Scientist: The target is a bacterial DUF3862 domain-containing protein, with this sequence: MANSIKALSLAAVTSLLLTGCNKVTQENFEKIEVAMAYSDVTTIIGEPDNCESLSLFKNCFWGDNKKQISIKFVDDKVTLKTSKGLTP

The starting minibinder is: SDDDDDDEDVKAFVIILKEIFEAALNPDEEDDDVYNAEIDPSVVKDQFFKAIDKIKNKKLLAKYLKALLKYVKKVGLPKEFEDIVKALIAKAES

Modelled complex:
């Protein structure tokens, strides 16, 4: 009984993981627009791996040393978007 | 309170603005990786113009922005960045 339900859930989880694994991409970087709200950015590329905030300023980072997106926000709006190691 | 956390807001404003200008001109040249940086100078101006309304110590902000203006002129950054800093000084003093 429980094993059959668990097997079906595993297949569904596998599909979701594949969909969510490739967020730090050139395609998604291009979808981000200057002046875009922070919440809209996280809708495109998910939650950041790290953010540093002071007052109305925020610097957020997605990815690693090889493939990364870095965004500076002023009052939760994109001011500077930067990518490294992304290819079309 | 009498504690002056406003200095940190002023410093952050000016430091972040300086970093944005420098990132647009001096991408990381350390390696061969593809690097892209995108700003819109008119959006930068608008966002920092509005941000001034949220800075309490506008007198100190104007002082630090004037120091940034001297730096921008000394280093020879683009005229457009100089004009942004001048507009921000004018607003901070109004």
């Amino acid at each position: 009984m429980a094993n059959s339900i668990k097997a079906l859930s595993l297949a569904a989880v596998t599909s979701l993981l594949l969909t969510g694994c490739n967020k730090v991409t050139q395609e998604n970087f291009e979808k981000i627009e200057v002046a875009m709200a922070y919440s809209d950015v996280t809708t495109i590329i998910g939650e950041p791996d790290n953010c540093e905030s002071l007052s109305l300023f925020k610097n957020c980072f997605w990815g690693d040393n090889k493939k990364q997106i870095s965004i500076k926000f002023v009052d939760d709006k994109v001011t500077l978007k930067t990518s490294k190691g992304l290819t079309p | 309170s009498d504690d002056d956390d406003d200095d940190e807001d002023v410093k952050a404003f000016v430091i972040i603005l300086k970093e944005i200008f420098e990132a647009a001109l001096n991408p990381d040249e350390e390696d061969d990786d593809v690097y892209n940086a995108e700003i819109d100078p008119s959006v930068v101006k608008d966002q920092f113009f509005k941000a001034i309304d949220k800075i309490k110590n506008k007198k100190l902000l104007a002082k630090y922005l004037k120091a940034l203006l001297k730096y921008v002129k000394k280093v020879g950054l683009p005229k457009e960045f100089e004009d942004i800093v001048k507009a921000l000084i004018a607003k901070a003093e109004s």

Colleague: All structures and binding changes here are computed predictions, not measurements.

Scientist: The first trial changes the binder's Glu19 to Arg, Tyr35 to Arg, Ala37 to Leu and Ile39 to His. What happens?

Colleague: A large predicted loss, so the starting design remains the incumbent. Originally, Glu19 in the first helix forms a salt bridge with the target's Lys72, while Tyr35 in the strand and Ile39 just beyond it rest against the target's Thr82 and Leu80. Arginine facing lysine could be repulsive, but the variant has no reliable placement on the target, so the cause is uncertain.

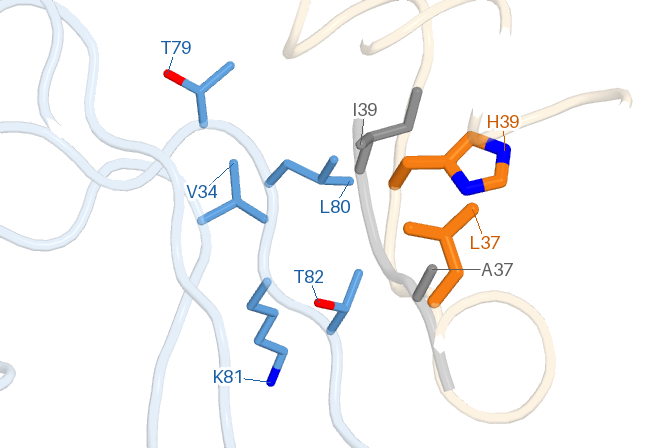
Ile39 to His and Ala37 to Leu near target Leu80, Lys81 and Thr82, with old side chains gray, new ones orange and target residues blue. These views use one predicted model apiece and draw its polar contacts as dashes; a bond that most other predictions lack is treated as absent in the text.

Scientist: What about Asp28 to Asn, Tyr35 to Phe, Val44 to Ile and Phe48 to Tyr?

Colleague: That set is predicted to impair binding and is dropped. Loop position 28 makes no lasting contact, 35 still meets the target's Thr82, and 44 still grazes Thr79. In the second helix, Tyr48 covers the target's Phe57 and Val74 as phenylalanine did. Its hydroxyl might suit that nonpolar patch poorly, but these unchanged contacts don't explain the result.

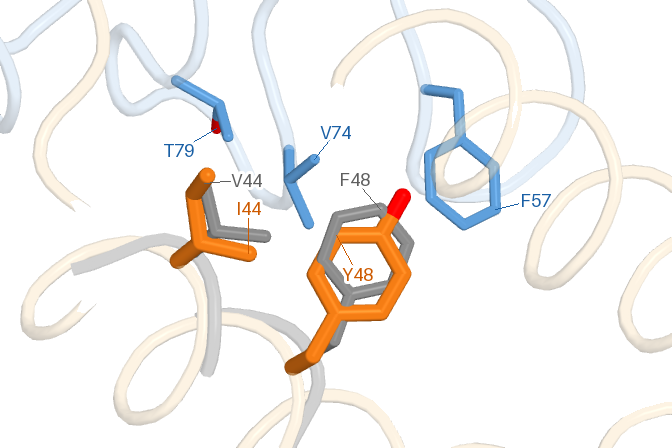
Phe48 to Tyr and Val44 to Ile beside target Phe57, Val74 and Thr79.

Scientist: And Asp9 to Asn with Glu38 to Asp?

Colleague: The pair is predicted to bind worse, and the incumbent stays. Position 9, in the first helix, keeps its hydrogen bond to the target's Ser55. Strand position 38 keeps its backbone hydrogen bond and salt bridge with the target's Lys81. The shorter aspartate may reach less comfortably, though no lost contact accounts for the decline.

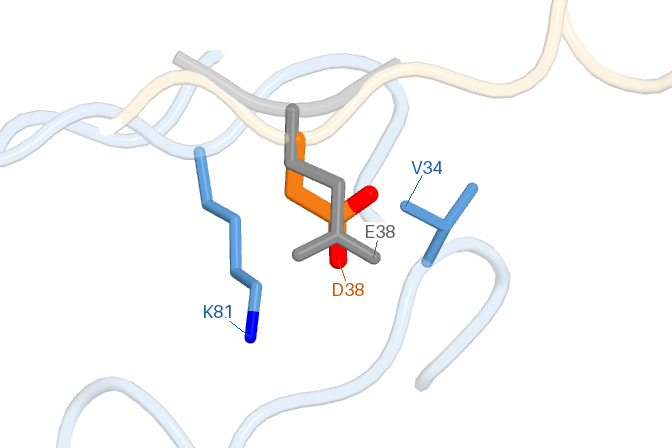
Glu38 to Asp with target Lys81 and Val34.

Scientist: How does Ile16 to Asn fare?

Colleague: It is predicted to improve binding and becomes the incumbent. From the first helix, isoleucine lies against the target's Phe57. Asparagine preserves that contact and adds a hydrogen bond to the target's Lys72. A small amide seems well suited to this boundary between an aromatic ring and polar side chains.

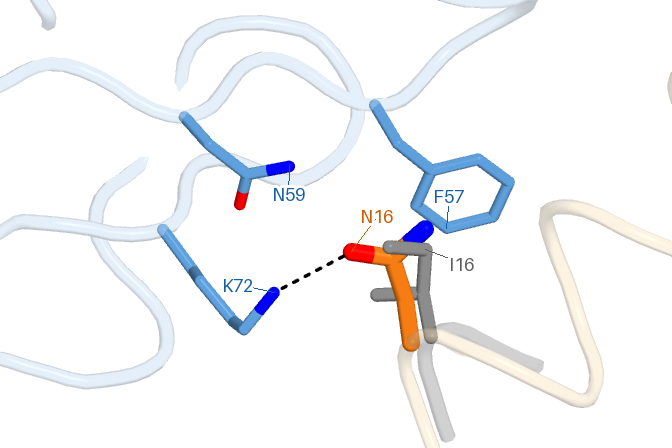
Ile16 to Asn among target Phe57, Asn59 and Lys72.

Scientist: Next is Asn36 to Lys.

Colleague: Predicted binding is essentially unchanged, so it isn't adopted. This strand residue loses its side-chain hydrogen bond to the target's Ser83, but retains the backbone bond to that serine and the contact with Phe29. The binder's Glu8 and Tyr35 also slip off the target's Leu54 and Thr82, respectively. Backbone pairing probably matters more here than the amide.

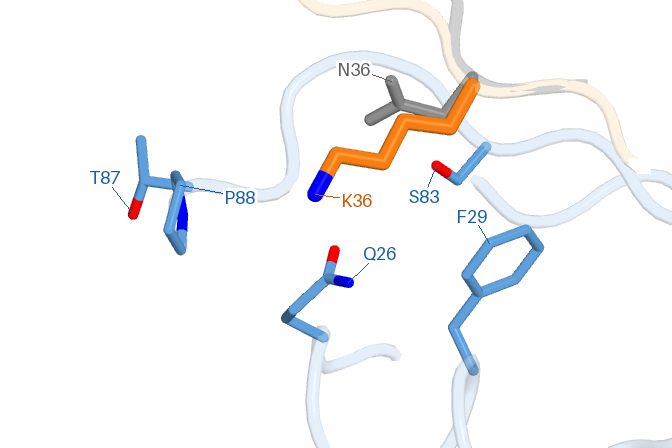
Asn36 to Lys near target Gln26, Phe29 and Ser83.

Scientist: Suppose Asp9 to Leu accompanies Asn36 to Lys?

Colleague: Together they give a predicted gain, and both enter the incumbent. Leu9 trades aspartate's hydrogen bond to the target's Ser55 for nonpolar contact with Phe57. Lys36 holds its backbone bond to the target's Ser83 but leaves Phe29, and the binder's Gln47 shifts its hydrogen bond from the backbone of the target's Val78 to that of Val74. Since Lys36 alone made little difference, leucine against the aromatic ring is the likelier contributor, although it isn't tested alone.

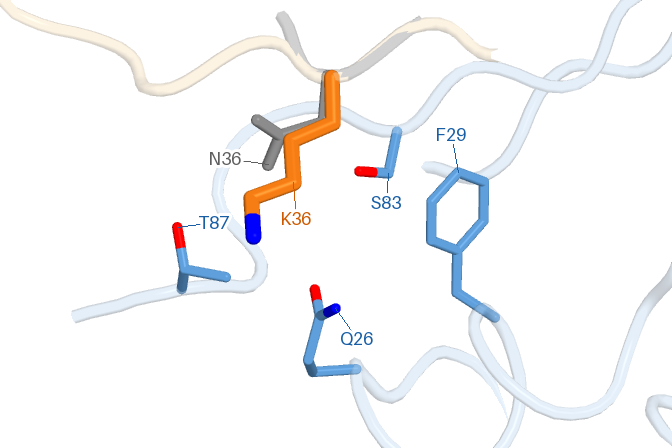
Asn36 to Lys alongside target Gln26, Phe29, Ser83 and Thr87.

Scientist: What comes of Val34 to Asp and Gln47 to Glu?

Colleague: They are predicted to be tolerated, without displacing the incumbent. In the binder's loop, Asp34 keeps the backbone bond to the target's Gly85 and adds hydrogen bonds to Thr87 and the Leu86 backbone. In the second helix, Glu47 loses the bond to the target's Val74 backbone and brings negative charge close to its Asp75. A benefit and a penalty may be cancelling.

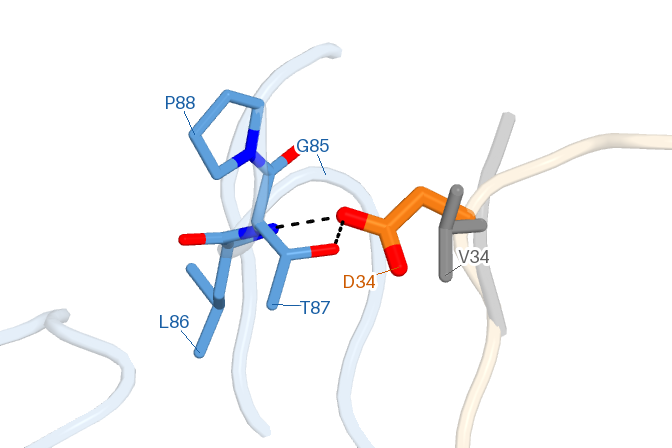
Val34 to Asp beside target Gly85, Leu86, Thr87 and Pro88.

Scientist: Now take Glu8 to Lys, Ile20 to Thr, Ala24 to Val and Ile39 to Met.

Colleague: This combination is predicted to be advantageous, and all four carry forward in the new incumbent. Thr20, in the first helix, only skims the target's Lys72, Thr79 and Leu80, where isoleucine made firm contact. Val24 now brushes Leu80, Met39 takes over isoleucine's contact with it, and position 8 stays marginal to the target's Leu54. Meanwhile, the binder's Gln47 returns to hydrogen bonding with the target's Thr79 and Val78 backbone. Redistributing bulk around Leu80 may seat the binder better, but no single replacement can take the credit.

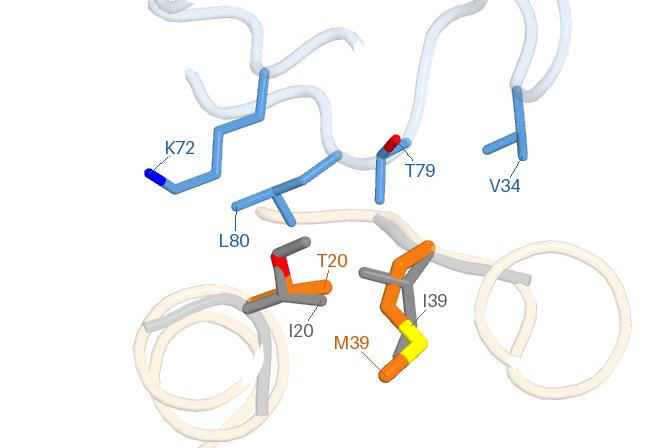
Ile20 to Thr and Ile39 to Met around target Lys72, Thr79 and Leu80.

Scientist: Does Ala12 to Thr with Tyr35 to Phe change anything?

Colleague: There is no clear predicted gain or loss, and neither is kept. Threonine touches the target's Phe57 from the first helix just as alanine does, suggesting room for a slightly larger side chain. Phe35 sits more firmly on the target's Thr82 than tyrosine, to no evident advantage.

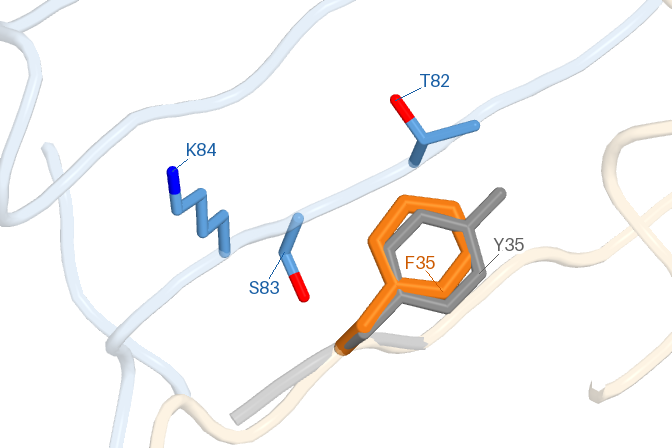
Tyr35 to Phe next to target Thr82, Ser83 and Lys84.

Scientist: How about Leu9 to Met and Gln47 to Asn?

Colleague: Those are predicted to be damaging, so the incumbent stands. Met9 lies against the target's Ser55 instead of Phe57. Asn47 still touches the target's Val74 and hydrogen bonds to Thr79, but loses the bond to the Val78 backbone, plausibly because it is shorter than glutamine. Either replacement could be responsible.

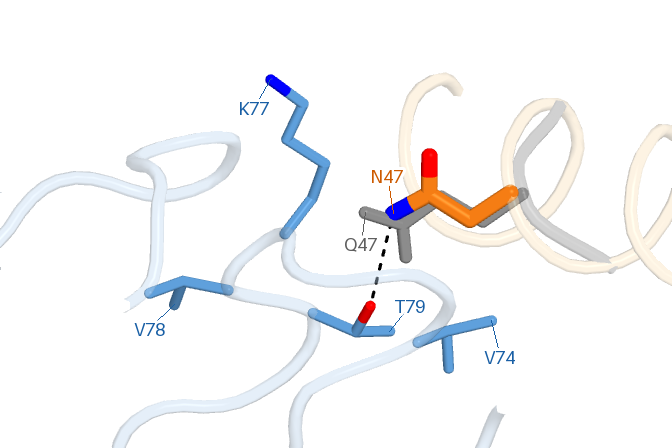
Gln47 to Asn facing target Val74, Lys77, Val78 and Thr79.

Scientist: And Lys8 to Glu together with Glu19 to Gln?

Colleague: Predicted binding stays level, as does the choice of incumbent. Position 8 hardly reaches the target's Leu54 with either charge. Gln19 exchanges the salt bridge to the target's Lys72 for a hydrogen bond, so a neutral polar partner appears sufficient for that lysine.

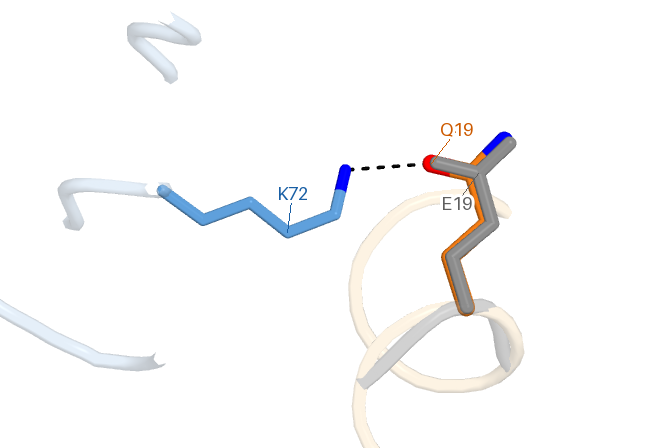
Glu19 to Gln opposite target Lys72.

Scientist: What do Lys8 to Gln and Lys36 to Ser do?

Colleague: Both together are predicted to be tolerated, with no gain to carry forward. Gln8 remains peripheral. In the incumbent, Lys36 touches the target's Gln26 and Phe29; serine gives up Gln26 but keeps Phe29 and the backbone bond to Ser83. Again, the main chain seems to do the important work at 36.

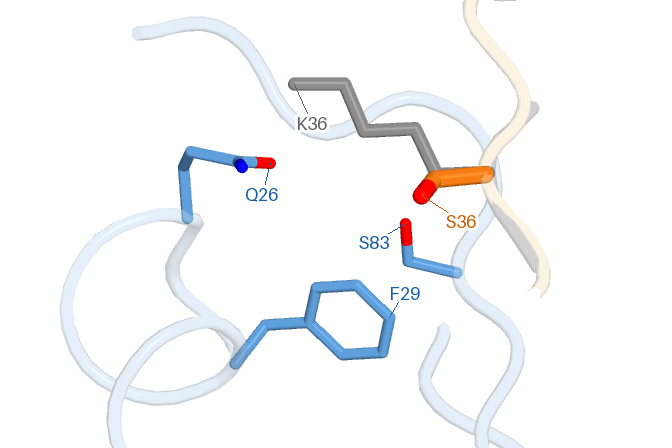
Lys36 to Ser near target Gln26, Phe29 and Ser83.

Scientist: What about Asp33 to Gly?

Colleague: It is predicted to bind about as well and is left out. This loop aspartate only grazes the target's Gly85, and glycine makes no persistent contact, so there is probably little to lose.

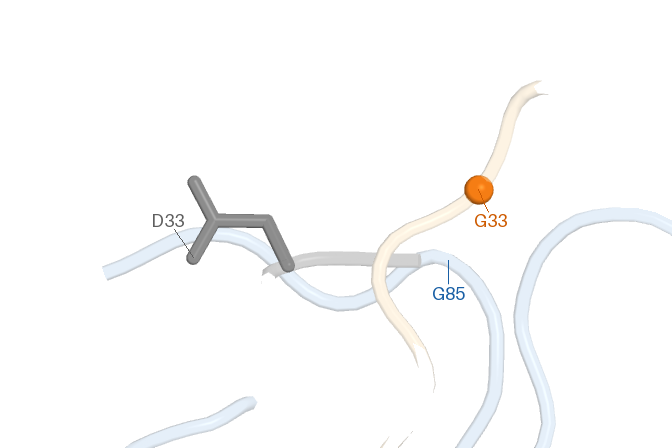
Asp33 to Gly near target Gly85, with the old binder overlaid on the new pose.

Scientist: And Tyr35 to Phe by itself?

Colleague: The prediction is neutral, and tyrosine stays. Without the hydroxyl, the ring again settles against the target's Thr82, and the binder's Thr20 makes fuller contact with the target's Leu80. The hydroxyl looks dispensable, and closer contact doesn't necessarily improve predicted binding.

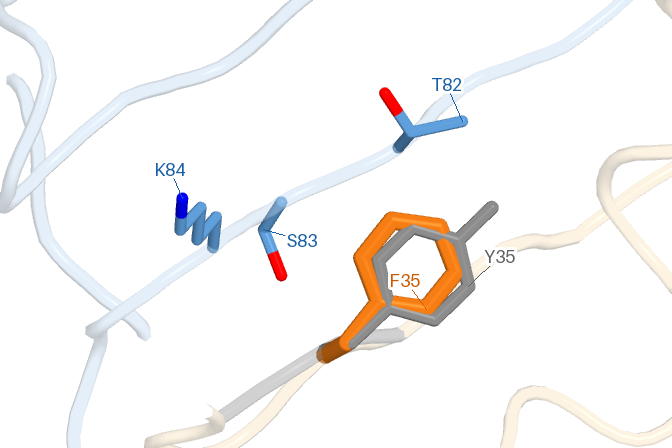
Tyr35 to Phe with target Thr82, Ser83 and Lys84.

Scientist: How does the binder's Val34 to Glu turn out?

Colleague: It is predicted to be tolerated, leaving the incumbent in place. Glutamate touches the target's Gly85 but no longer makes the backbone hydrogen bond to it. That bond, at the end of the paired strands, appears expendable.

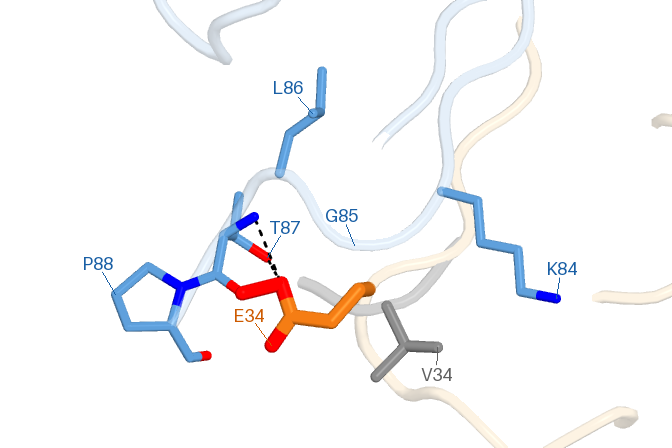
Val34 to Glu along target Lys84, Gly85, Leu86 and Thr87.

Scientist: Consider Glu19 to Leu, Val24 to Ile, Val43 to Pro and Phe48 to Trp.

Colleague: These are predicted to impair binding severely and are discarded. No dependable complex emerges, so explanations are tentative. Leucine cannot replace Glu19's salt bridge to the target's Lys72. Proline may distort the second helix where Val43 meets the target's Val34, and tryptophan may crowd the target's Phe57 and Val74. Position 24 previously made only glancing contact with the target's Leu80.

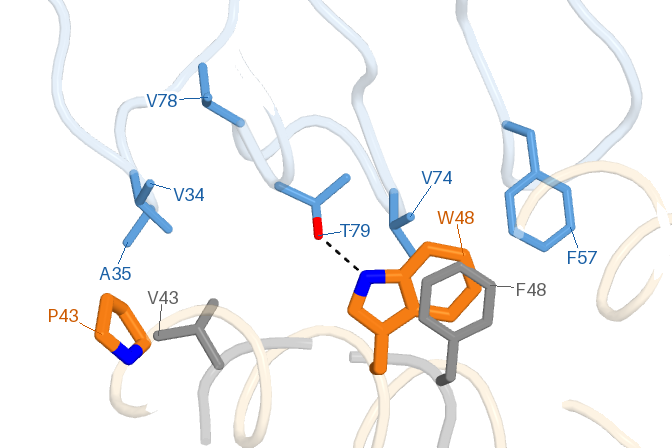
Phe48 to Trp and Val43 to Pro with target Val34, Ala35, Phe57 and Val74.

Scientist: And Ala23 to Leu with Phe48 to Leu?

Colleague: The predicted loss is large, and the incumbent is retained. Leu48 scarcely reaches the target's Phe57 and Val74, which the aromatic ring covered. Leu23, in the first helix, still meets the target's Leu80, but the binder's Met39 loses contact with it, and Asn16 loses a hydrogen bond to the target's Asn59. Too little bulk at 48, too much at 23, or both could explain this.

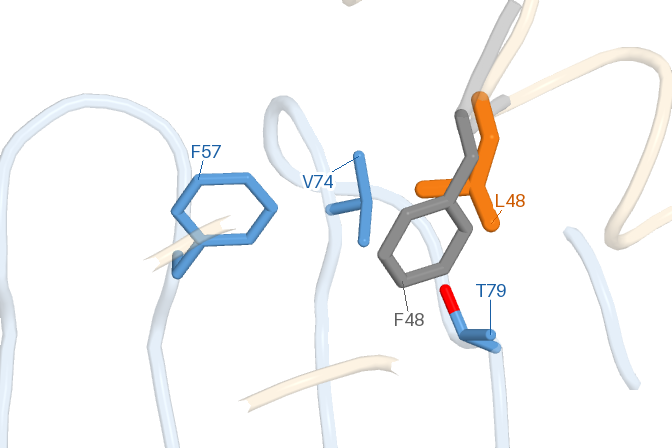
Phe48 to Leu against target Phe57, Val74 and Thr79.

Scientist: Which design is best overall?

Colleague: The incumbent from the eighth trial, which is predicted to bind far better than the start, with a confidently modelled interface. It carries Glu8 to Lys, Asp9 to Leu, Ile16 to Asn, Ile20 to Thr, Ala24 to Val, Asn36 to Lys and Ile39 to Met.

Its sequence is: SDDDDDDKLVKAFVINLKETFEAVLNPDEEDDDVYKAEMDPSVVKDQFFKAIDKIKNKKLLAKYLKALLKYVKKVGLPKEFEDIVKALIAKAES

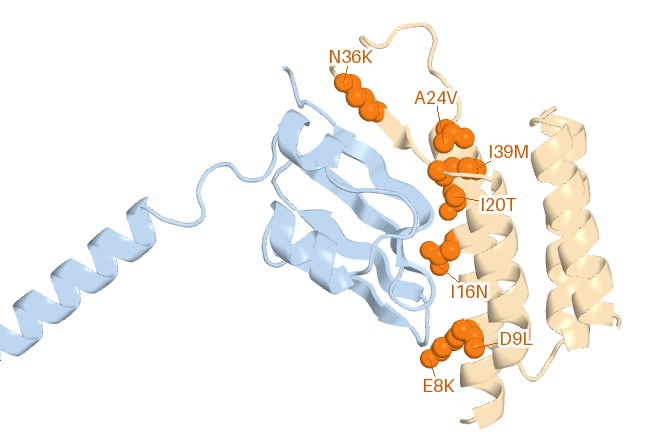
The final complex, with the target pale blue, the binder pale orange and side chains that differ from the start as orange spheres.

Scientist: So what does this target want from a binder?

Colleague: The predictions favor nonpolar cover for the target's Phe57, supplied by the binder's Leu9, Ala12, Phe13 and Phe48, with Ala23 and Met39 against the target's Leu80. Around those patches they favor polar partners with suitable reach: Asn16 for the target's Asn59 and Lys72, glutamate or glutamine at 19 for the same lysine, and Gln47 for the target's Thr79 and Val78 backbone. The binder's strand pairs through its backbone at 36 and 38 with the target's Ser83 and Lys81, and Glu38 adds a salt bridge. Binder positions 8 and 33 to 36 accept some variety.

The predictions argue against replacing Phe48, putting arginine or leucine at 19, enlarging Ala23, shortening Glu38 or Gln47, or placing proline in the second helix. Each of those cautions comes from combined replacements, so the individual blame remains uncertain.